# Mutating a minibinder against an OsmC/Ohr family protein

The target was an OsmC/Ohr family protein from Corallococcus.

Target sequence: MSQQPATGVVMSLVSAPQLKTQVTHGPSGATLPTEAPKDNGGTGGSFSPTDLVATALASCVVTTMHLVAGKEGFTLGEVRATVEKRMTPPPRKIGELVLSILMPSGLVPEQRALLEKIAHECPVARSLHPDVKVTASFGYPD

Starting binder sequence: GSESSEEMFREMKRAFREKIEEARKNGEKSFTMTFRLPRKDSERFFELFVRAFREAVREVDNQ

In silico complex, binder last:
């Protein structure tokens, strides 16, 4: 009888030709393809693994902002963001993630300060290697 | 017009460069900056803002 319950979320993965993979999110069955980038031998037709790291940071920041707003009793409106992944010279790794975030109108200074910390304190940000630079900007409509 | 957008782009980038240079002098790898955007057409100005910020970071980090 199994006496150790599963404690994590399992993703399964199958490799495919041309440096591609297909990933399945165990609980939902949702799928996600990856490819190597063109500058590292791939086709460049979709997300590379390091593109997923950049995407995870941006998504985590925005998702955590909505969660924190809810906990603090206010509704955060639509947030739009870009993230640019910048790689180092060899050995190849992410050197910097450059976030640009368009915030909804109507946020007061206390809410702005609260939410801006998330760029560096959300779970993904806390999980990045400390050598990764995270450079963020927040734009506030009037 | 395109002239207005180009001037705004240059002004944004100059302001970003100054703030990034200050942060890097202090050895900061991670920092946040905030800016006000024009209320009208904020999405269009966000696109200029994004370009200016990305270029400013790249230029300062490549010095």
């Amino acid at each position: 009888m199994s006496q150790q319950p599963a404690t994590g979320v399992v993703m399964s993965l199958v490799s495919a030709p041309q440096l591609k993979t297909q990933v399945t999110h165990g609980p939902s069955g949702a799928t996600l393809p990856t490819e190597a980038p063109k500058d590292n031998g791939g086709t460049g037709g979709s997300f590379s693994p390091t593109d997923l790291v950049a995407t995870a940071l941006a998504s985590c920041v925005v998702t955590t902002m909505h969660l924190v707003a809810g906990k603090e009793g206010f509704t955060l409106g639509e947030v739009r963001a870009t993230v640019e992944k910048r790689m180092t010279p060899p050995p190849r790794k992410i050197g910097e993630l450059v976030l640009s975030i368009l915030m909804p109108s109507g946020l007061v200074p206390e809410q702005r300060a609260l939410l801006e910390k998330i760029a560096h304190e959300c779970p993904v940000a806390r999980s990045l290697h400390p050598d990764v630079k995270v450079t963020a900007s927040f734009g506030y409509p009037d | 017009g395109s002239e207005s957008s180009e001037e705004m782009f240059r002004e944004m980038k100059r302001a970003f460069r100054e703030k990034i240079e200050e942060a890097r002098k202090n050895g900061e790898k991670s920092f946040t900056m905030t800016f006000r955007l024009p209320r009208k057409d904020s999405e269009r100005f966000f696109e200029l803002f994004v370009r200016a910020f990305r270029e400013a970071v790249r230029e300062v980090d490549n010095q």

All structures and mutational effects described here were computed, and none was measured experimentally.

## Trial 1: R54Y

With R54Y, in its second helix, the binder was predicted to bind far worse than the starting design, which remained the template for further mutations. Arg54 had formed a salt bridge with the target's Glu84. Tyrosine cannot supply that positive charge, which may explain the drop, but the mutant could not be placed reliably on the target, so its contacts were unknown.

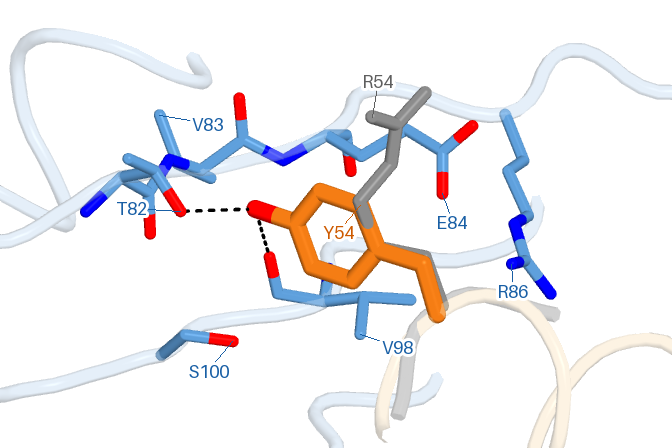
R54Y, with the old side chain in gray, the new one in orange, and target residues including Thr82, Glu84 and Arg86 in blue. Throughout, dashed lines are the polar contacts of just the one model drawn; the discussion ignores those that don't recur across predictions.

## Trial 2: K29S+M33E+F53T

The predicted effect of K29S+M33E+F53T was negative. In the loop before the binder's strand, Ser29 lost the salt bridge to target Asp131 and the backbone hydrogen bond to Val134. On the strand, Glu33 kept methionine's backbone bonds, though it brought a charge to a possibly sheltered spot. In the second helix, Phe53 had covered target Val98 and Thr135 through Ser137, whereas threonine reached only Ser137. The cost could not be assigned to any one mutation.

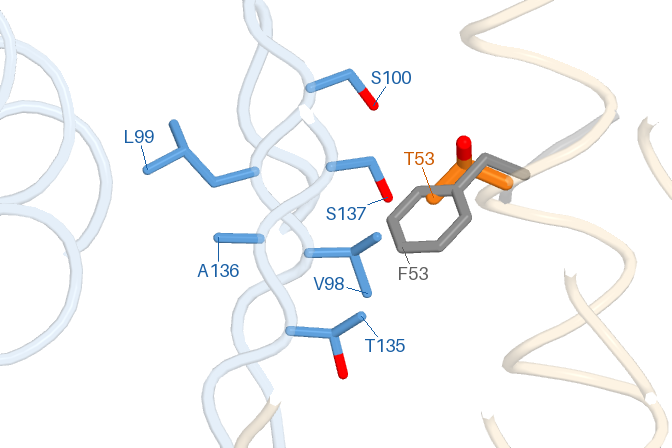
F53T, shown with target residues including Val98, Thr135, Ala136 and Ser137.

## Trial 3: R24H+S30T+F31L

R24H+S30T+F31L was predicted to bind worse than the template. Arg24, in the binder's first helix, had made a salt bridge to target Glu96 and a hydrogen bond to Thr135; the shorter histidine only grazed target Lys133. On the binder's strand, Thr30 settled against target His120, and Leu31 kept the backbone bonds and packing of phenylalanine. The lost arginine contacts offered one explanation, although the strand mutations could also have contributed.

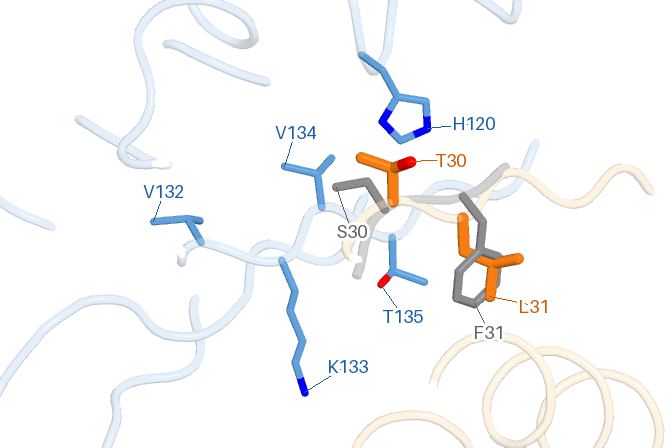
F31L and S30T, shown with target His120 and Val132 through Thr135.

## Trial 4: F46K

F46K had a large negative predicted effect. From the binder's second helix, Phe46 had rested on the target's sheet at Ser100, Ile101 and Leu102. No dependable arrangement of the complex emerged with lysine. A flexible, charged side chain probably suited this patch poorly, since it offers no flat face and is costly to remove from water.

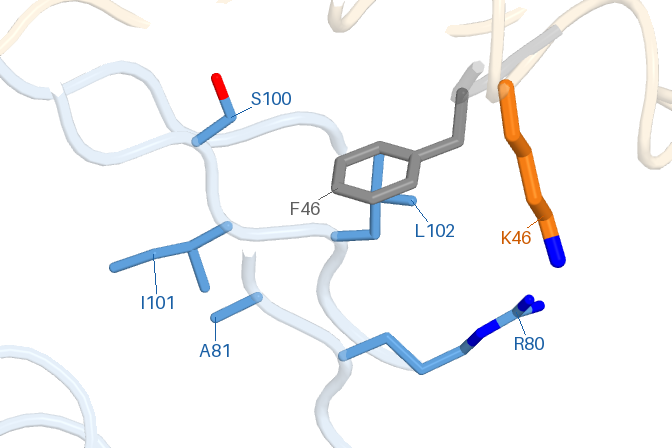
F46K, shown with target Arg80, Ala81 and Ser100 through Leu102.

## Trial 5: F31V+M33L+R39K

The design carrying F31V+M33L+R39K was predicted to bind better and became the template. On the binder's strand, Val31 gave up the ring's packing on target Thr135, kept the backbone bonds to Val134 and Ala136, and added one from its backbone to His120. Leu33 preserved the pairing with target Ala136 and Phe138, and Lys39, in the following loop, lay against target Asp142 as arginine had. Valine's preference for strand geometry may have helped, but the three contributions were not separated.

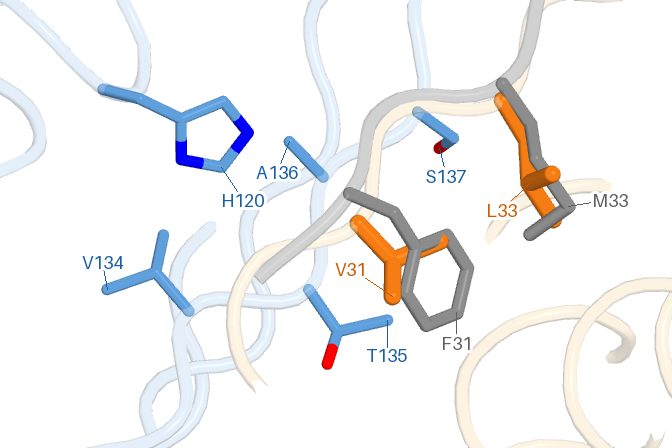
F31V and M33L, shown with target His120 and Val134 through Ser137.

## Trial 6: R24W+P38M+S42W

For R24W+P38M+S42W, the predicted effect was strongly negative. Trp24 replaced arginine's salt bridge and hydrogen bond with packing on target Thr135. Met38, at the strand's end, found no stable partner, while Trp42 in the second helix touched target Leu102 as well as Pro141. The binder shifted, and its Val31 lost hydrogen bonds to target His120 and Val134. Accommodating two bulky rings, or losing proline's rigidity, may have disturbed the strand pairing.

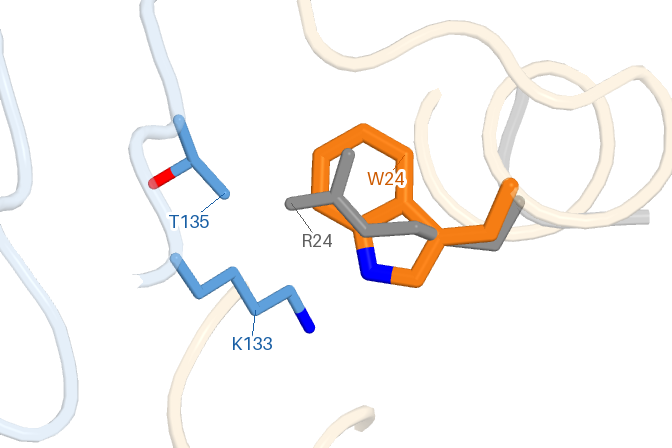
R24W, with the old binder laid onto the new pose, shown with target Lys133 and Thr135.

## Trial 7: K29R+V31L+F46I

K29R+V31L+F46I was predicted to bind much worse. Arg29 retained the positive charge but lost the salt bridge to target Asp131, and Leu31 kept only its backbone bond to target Ala136. Ile46 reached target Leu102 but left Ser100 and Ile101. Farther along the strand, binder Arg36 and Leu37 lost their bonds to target Asp142, suggesting that the combination loosened both ends of the pairing.

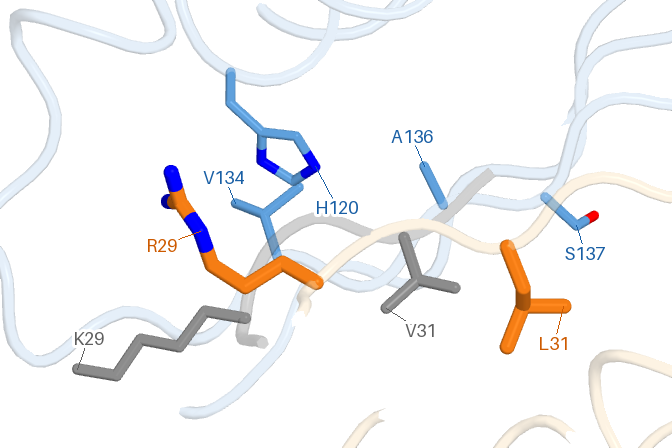
K29R and V31L, with the old binder laid onto the new pose, shown with target His120, Val134, Ala136 and Ser137.

## Trial 8: F46W

The predicted effect of F46W was negative. Tryptophan kept phenylalanine's contacts and extended to target Arg80 and Ala81. Elsewhere, however, binder Lys29 lost its salt bridge, and binder Val31 lost its hydrogen bonds to target His120 and Val134. The larger ring seemed to gain local packing at the expense of the fit at the start of the strand.

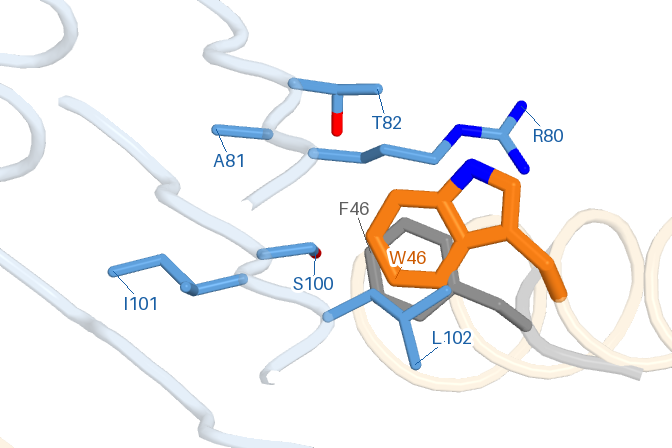
F46W, shown with target Arg80 through Thr82 and Ser100 through Leu102.

## Trial 9: V31L

With V31L alone, the binder was predicted to bind worse. Leucine retained valine's hydrogen bonds to target His120, Val134 and Ala136 and added packing on Thr135, so the contacts did not explain the result. The comparison did favor valine over leucine at this position, perhaps because branching close to the backbone helps hold a strand extended.

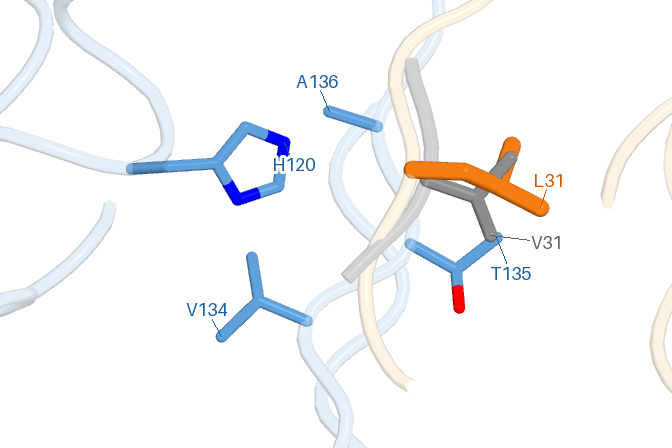
V31L, shown with target His120, Val134, Thr135 and Ala136.

## Trial 10: R54W+V57W+D61Q

R54W+V57W+D61Q, all in the second helix, had a large negative predicted effect. In the template, Arg54 and Asp61 formed salt bridges with target Glu84 and Lys133, respectively, and Val57 sat on target Val98. The mutant's position on the target was too uncertain to read contacts from. Removing both charge pairs while crowding two tryptophans onto one helical face plausibly spoiled the fit.

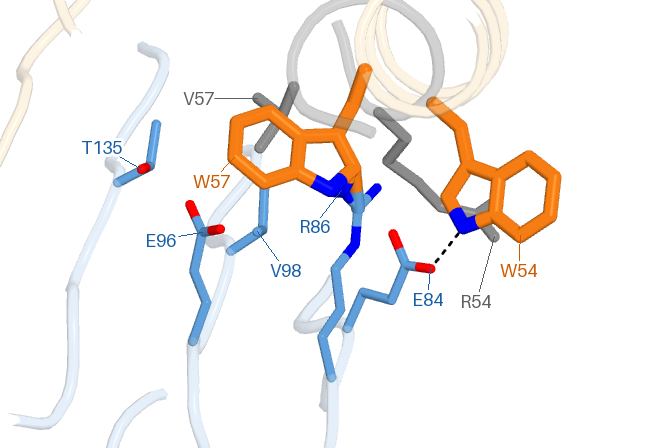
V57W and R54W, shown with target Glu84, Arg86, Glu96, Val98 and Thr135.

## Trial 11: S30A+F35L+R54K

S30A+F35L+R54K was predicted to bind worse. On the binder's strand, Ala30 still touched target His120, and Leu35 kept its backbone bonds but lost the ring's packing across target Ser137, Phe138 and Gly139. Binder Lys54 lay against target Glu84 without arginine's salt bridge or the hydrogen bond to Arg86. Positive charge alone thus did not reproduce arginine's contacts, although the missing ring might have mattered as much.

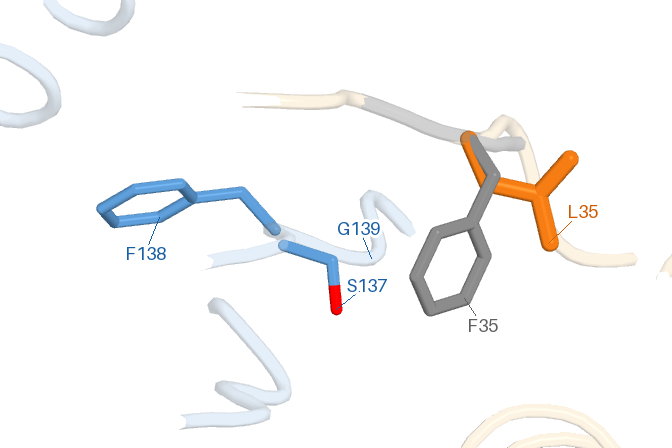
F35L, shown with target Ser137, Phe138 and Gly139.

## Trial 12: F46I+V50L+R54V

For F46I+V50L+R54V, the predicted effect was strongly negative. These positions, on successive turns of the second helix, had provided the ring over target Ser100 through Leu102, a small contact with Ser100, and the salt bridge to Glu84. The mutant gave no trustworthy model of the complex. Losing both the ring and the arginine was a likely cause, given the earlier trials, while the role of Leu50 remained open.

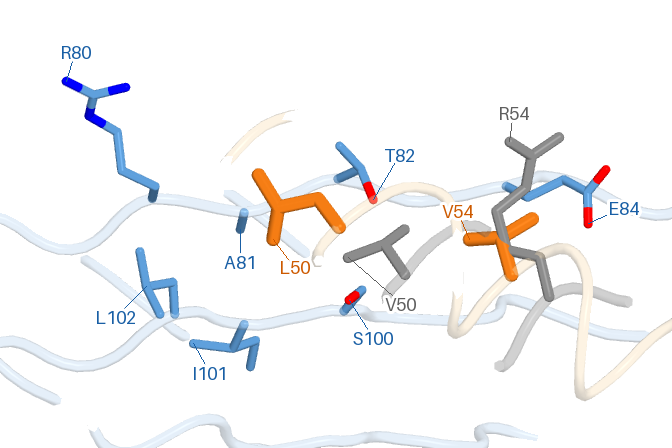
V50L and R54V, shown with target residues including Thr82, Glu84, Ser100 and Leu102.

## Trial 13: F53T

F53T on its own was predicted to bind better and was carried into the template. Threonine gave up the ring's broad packing but formed a hydrogen bond with target Ser137, and binder Leu33 now packed on target Thr135 and Ser137. A small hydroxyl-bearing residue apparently suited this polar patch, even though binder Lys29 and Asp61 lost their salt bridges. The loss in trial 2 may therefore have come from the accompanying mutations or the different template, notably having glutamate at position 33.

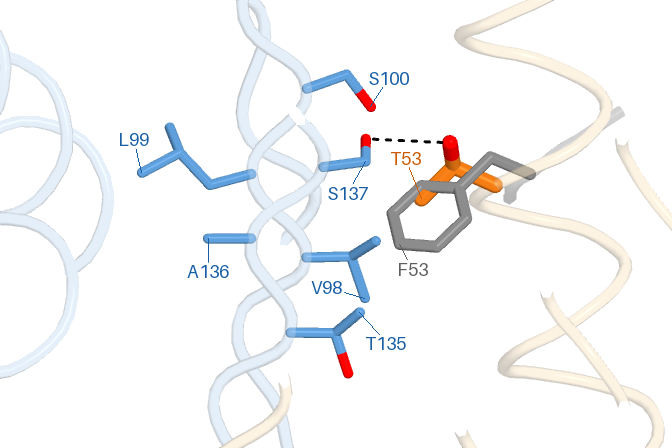
F53T, shown with target residues including Val98, Ser100, Thr135 and Ser137.

## Trial 14: K29T

The predicted effect of K29T was about neutral, and the template kept its lysine. Threonine preserved the packing on target Lys133 and the backbone bond to Val134, exchanging contact with Asp131 for a hydrogen bond to the backbone of Pro130. Because binder Lys29 no longer made a salt bridge in this template, there was probably little to lose by removing its charge.

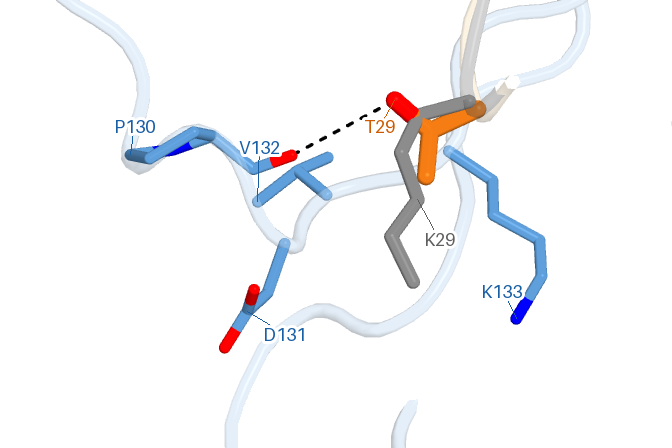
K29T, shown with target Pro130 through Lys133.

## Trial 15: V57W

The V57W mutant was predicted to bind far worse. Valine, late in the second helix, had rested on target Val98 and Thr135, and tryptophan additionally reached Arg86 and Glu96. Meanwhile binder Arg24, Lys29 and Leu33 lost their packing on target Lys133, Asp131 and Thr135, respectively. The ring was probably too large to fit without unsettling its surroundings, which would also be consistent with trial 10.

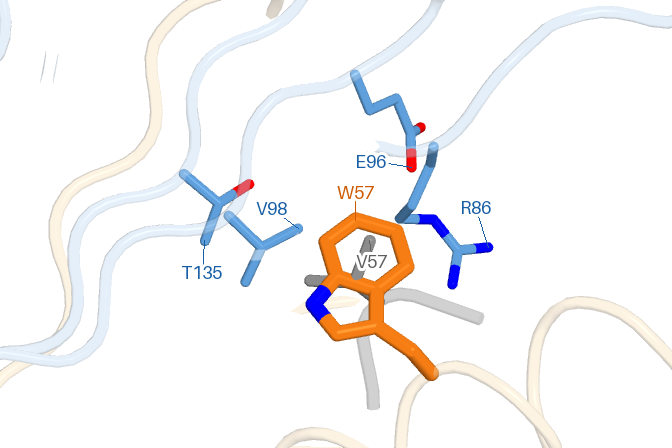
V57W, shown with target Arg86, Glu96, Val98 and Thr135.

## Trial 16: F49M

F49M had a positive predicted effect and was kept. From the second helix, methionine still covered target Ser137, Phe138 and Gly139 but no longer touched Ser100. Binder Phe16 gained packing on target Ser137, and binder Phe46 on target Thr82. A slimmer, flexible hydrophobic side chain may have let both helices settle more closely against the target.

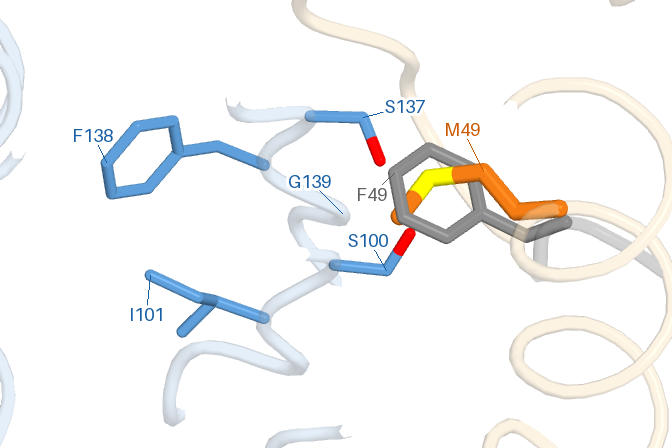
F49M, shown with target Ser100, Ile101 and Ser137 through Gly139.

## The final design and what the target wants

The best design carried F31V+M33L+R39K+F49M+F53T and was predicted to bind far better than the starting design, with a confidently modelled interface.

Final binder sequence: GSESSEEMFREMKRAFREKIEEARKNGEKSVTLTFRLPKKDSERFFELMVRATREAVREVDNQ

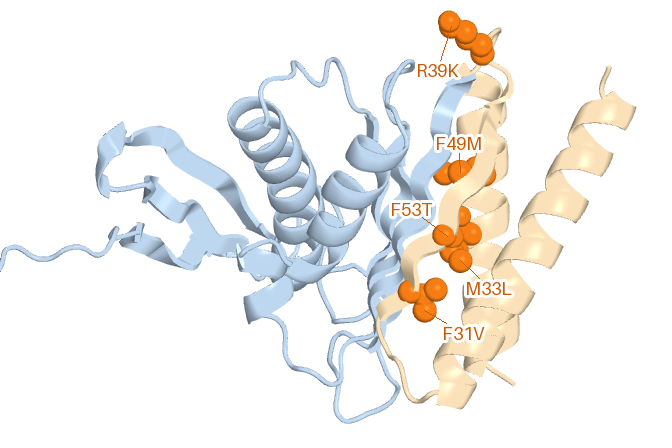
The whole final complex, with the target in pale blue, the binder in pale orange and the side chains that differ from the start as orange spheres.

The predictions favored a binder that extended the target's sheet, pairing the backbone of positions 29, 31, 33, 35 and 37 with target Val134 through Asp142. Valine was preferred to leucine at 31. Leu33 and Phe35 belonged to the best design, though neither was tested alone, and position 29 accepted lysine or threonine.

Along the second helix, the predictions favored phenylalanine at 46 over target Ser100 through Leu102, flexible methionine at 49, and small, polar threonine at 53 beside target Ser137. They also favored arginine at 54 to pair with target Glu84, and compact valine at 57 on target Val98. The substitutions to avoid were lysine at 46, tryptophan at 46 or 57, and replacements of Arg54, most clearly by tyrosine. Larger side chains often touched more of the target yet were predicted to bind worse, so added packing was a poor guide to a better design.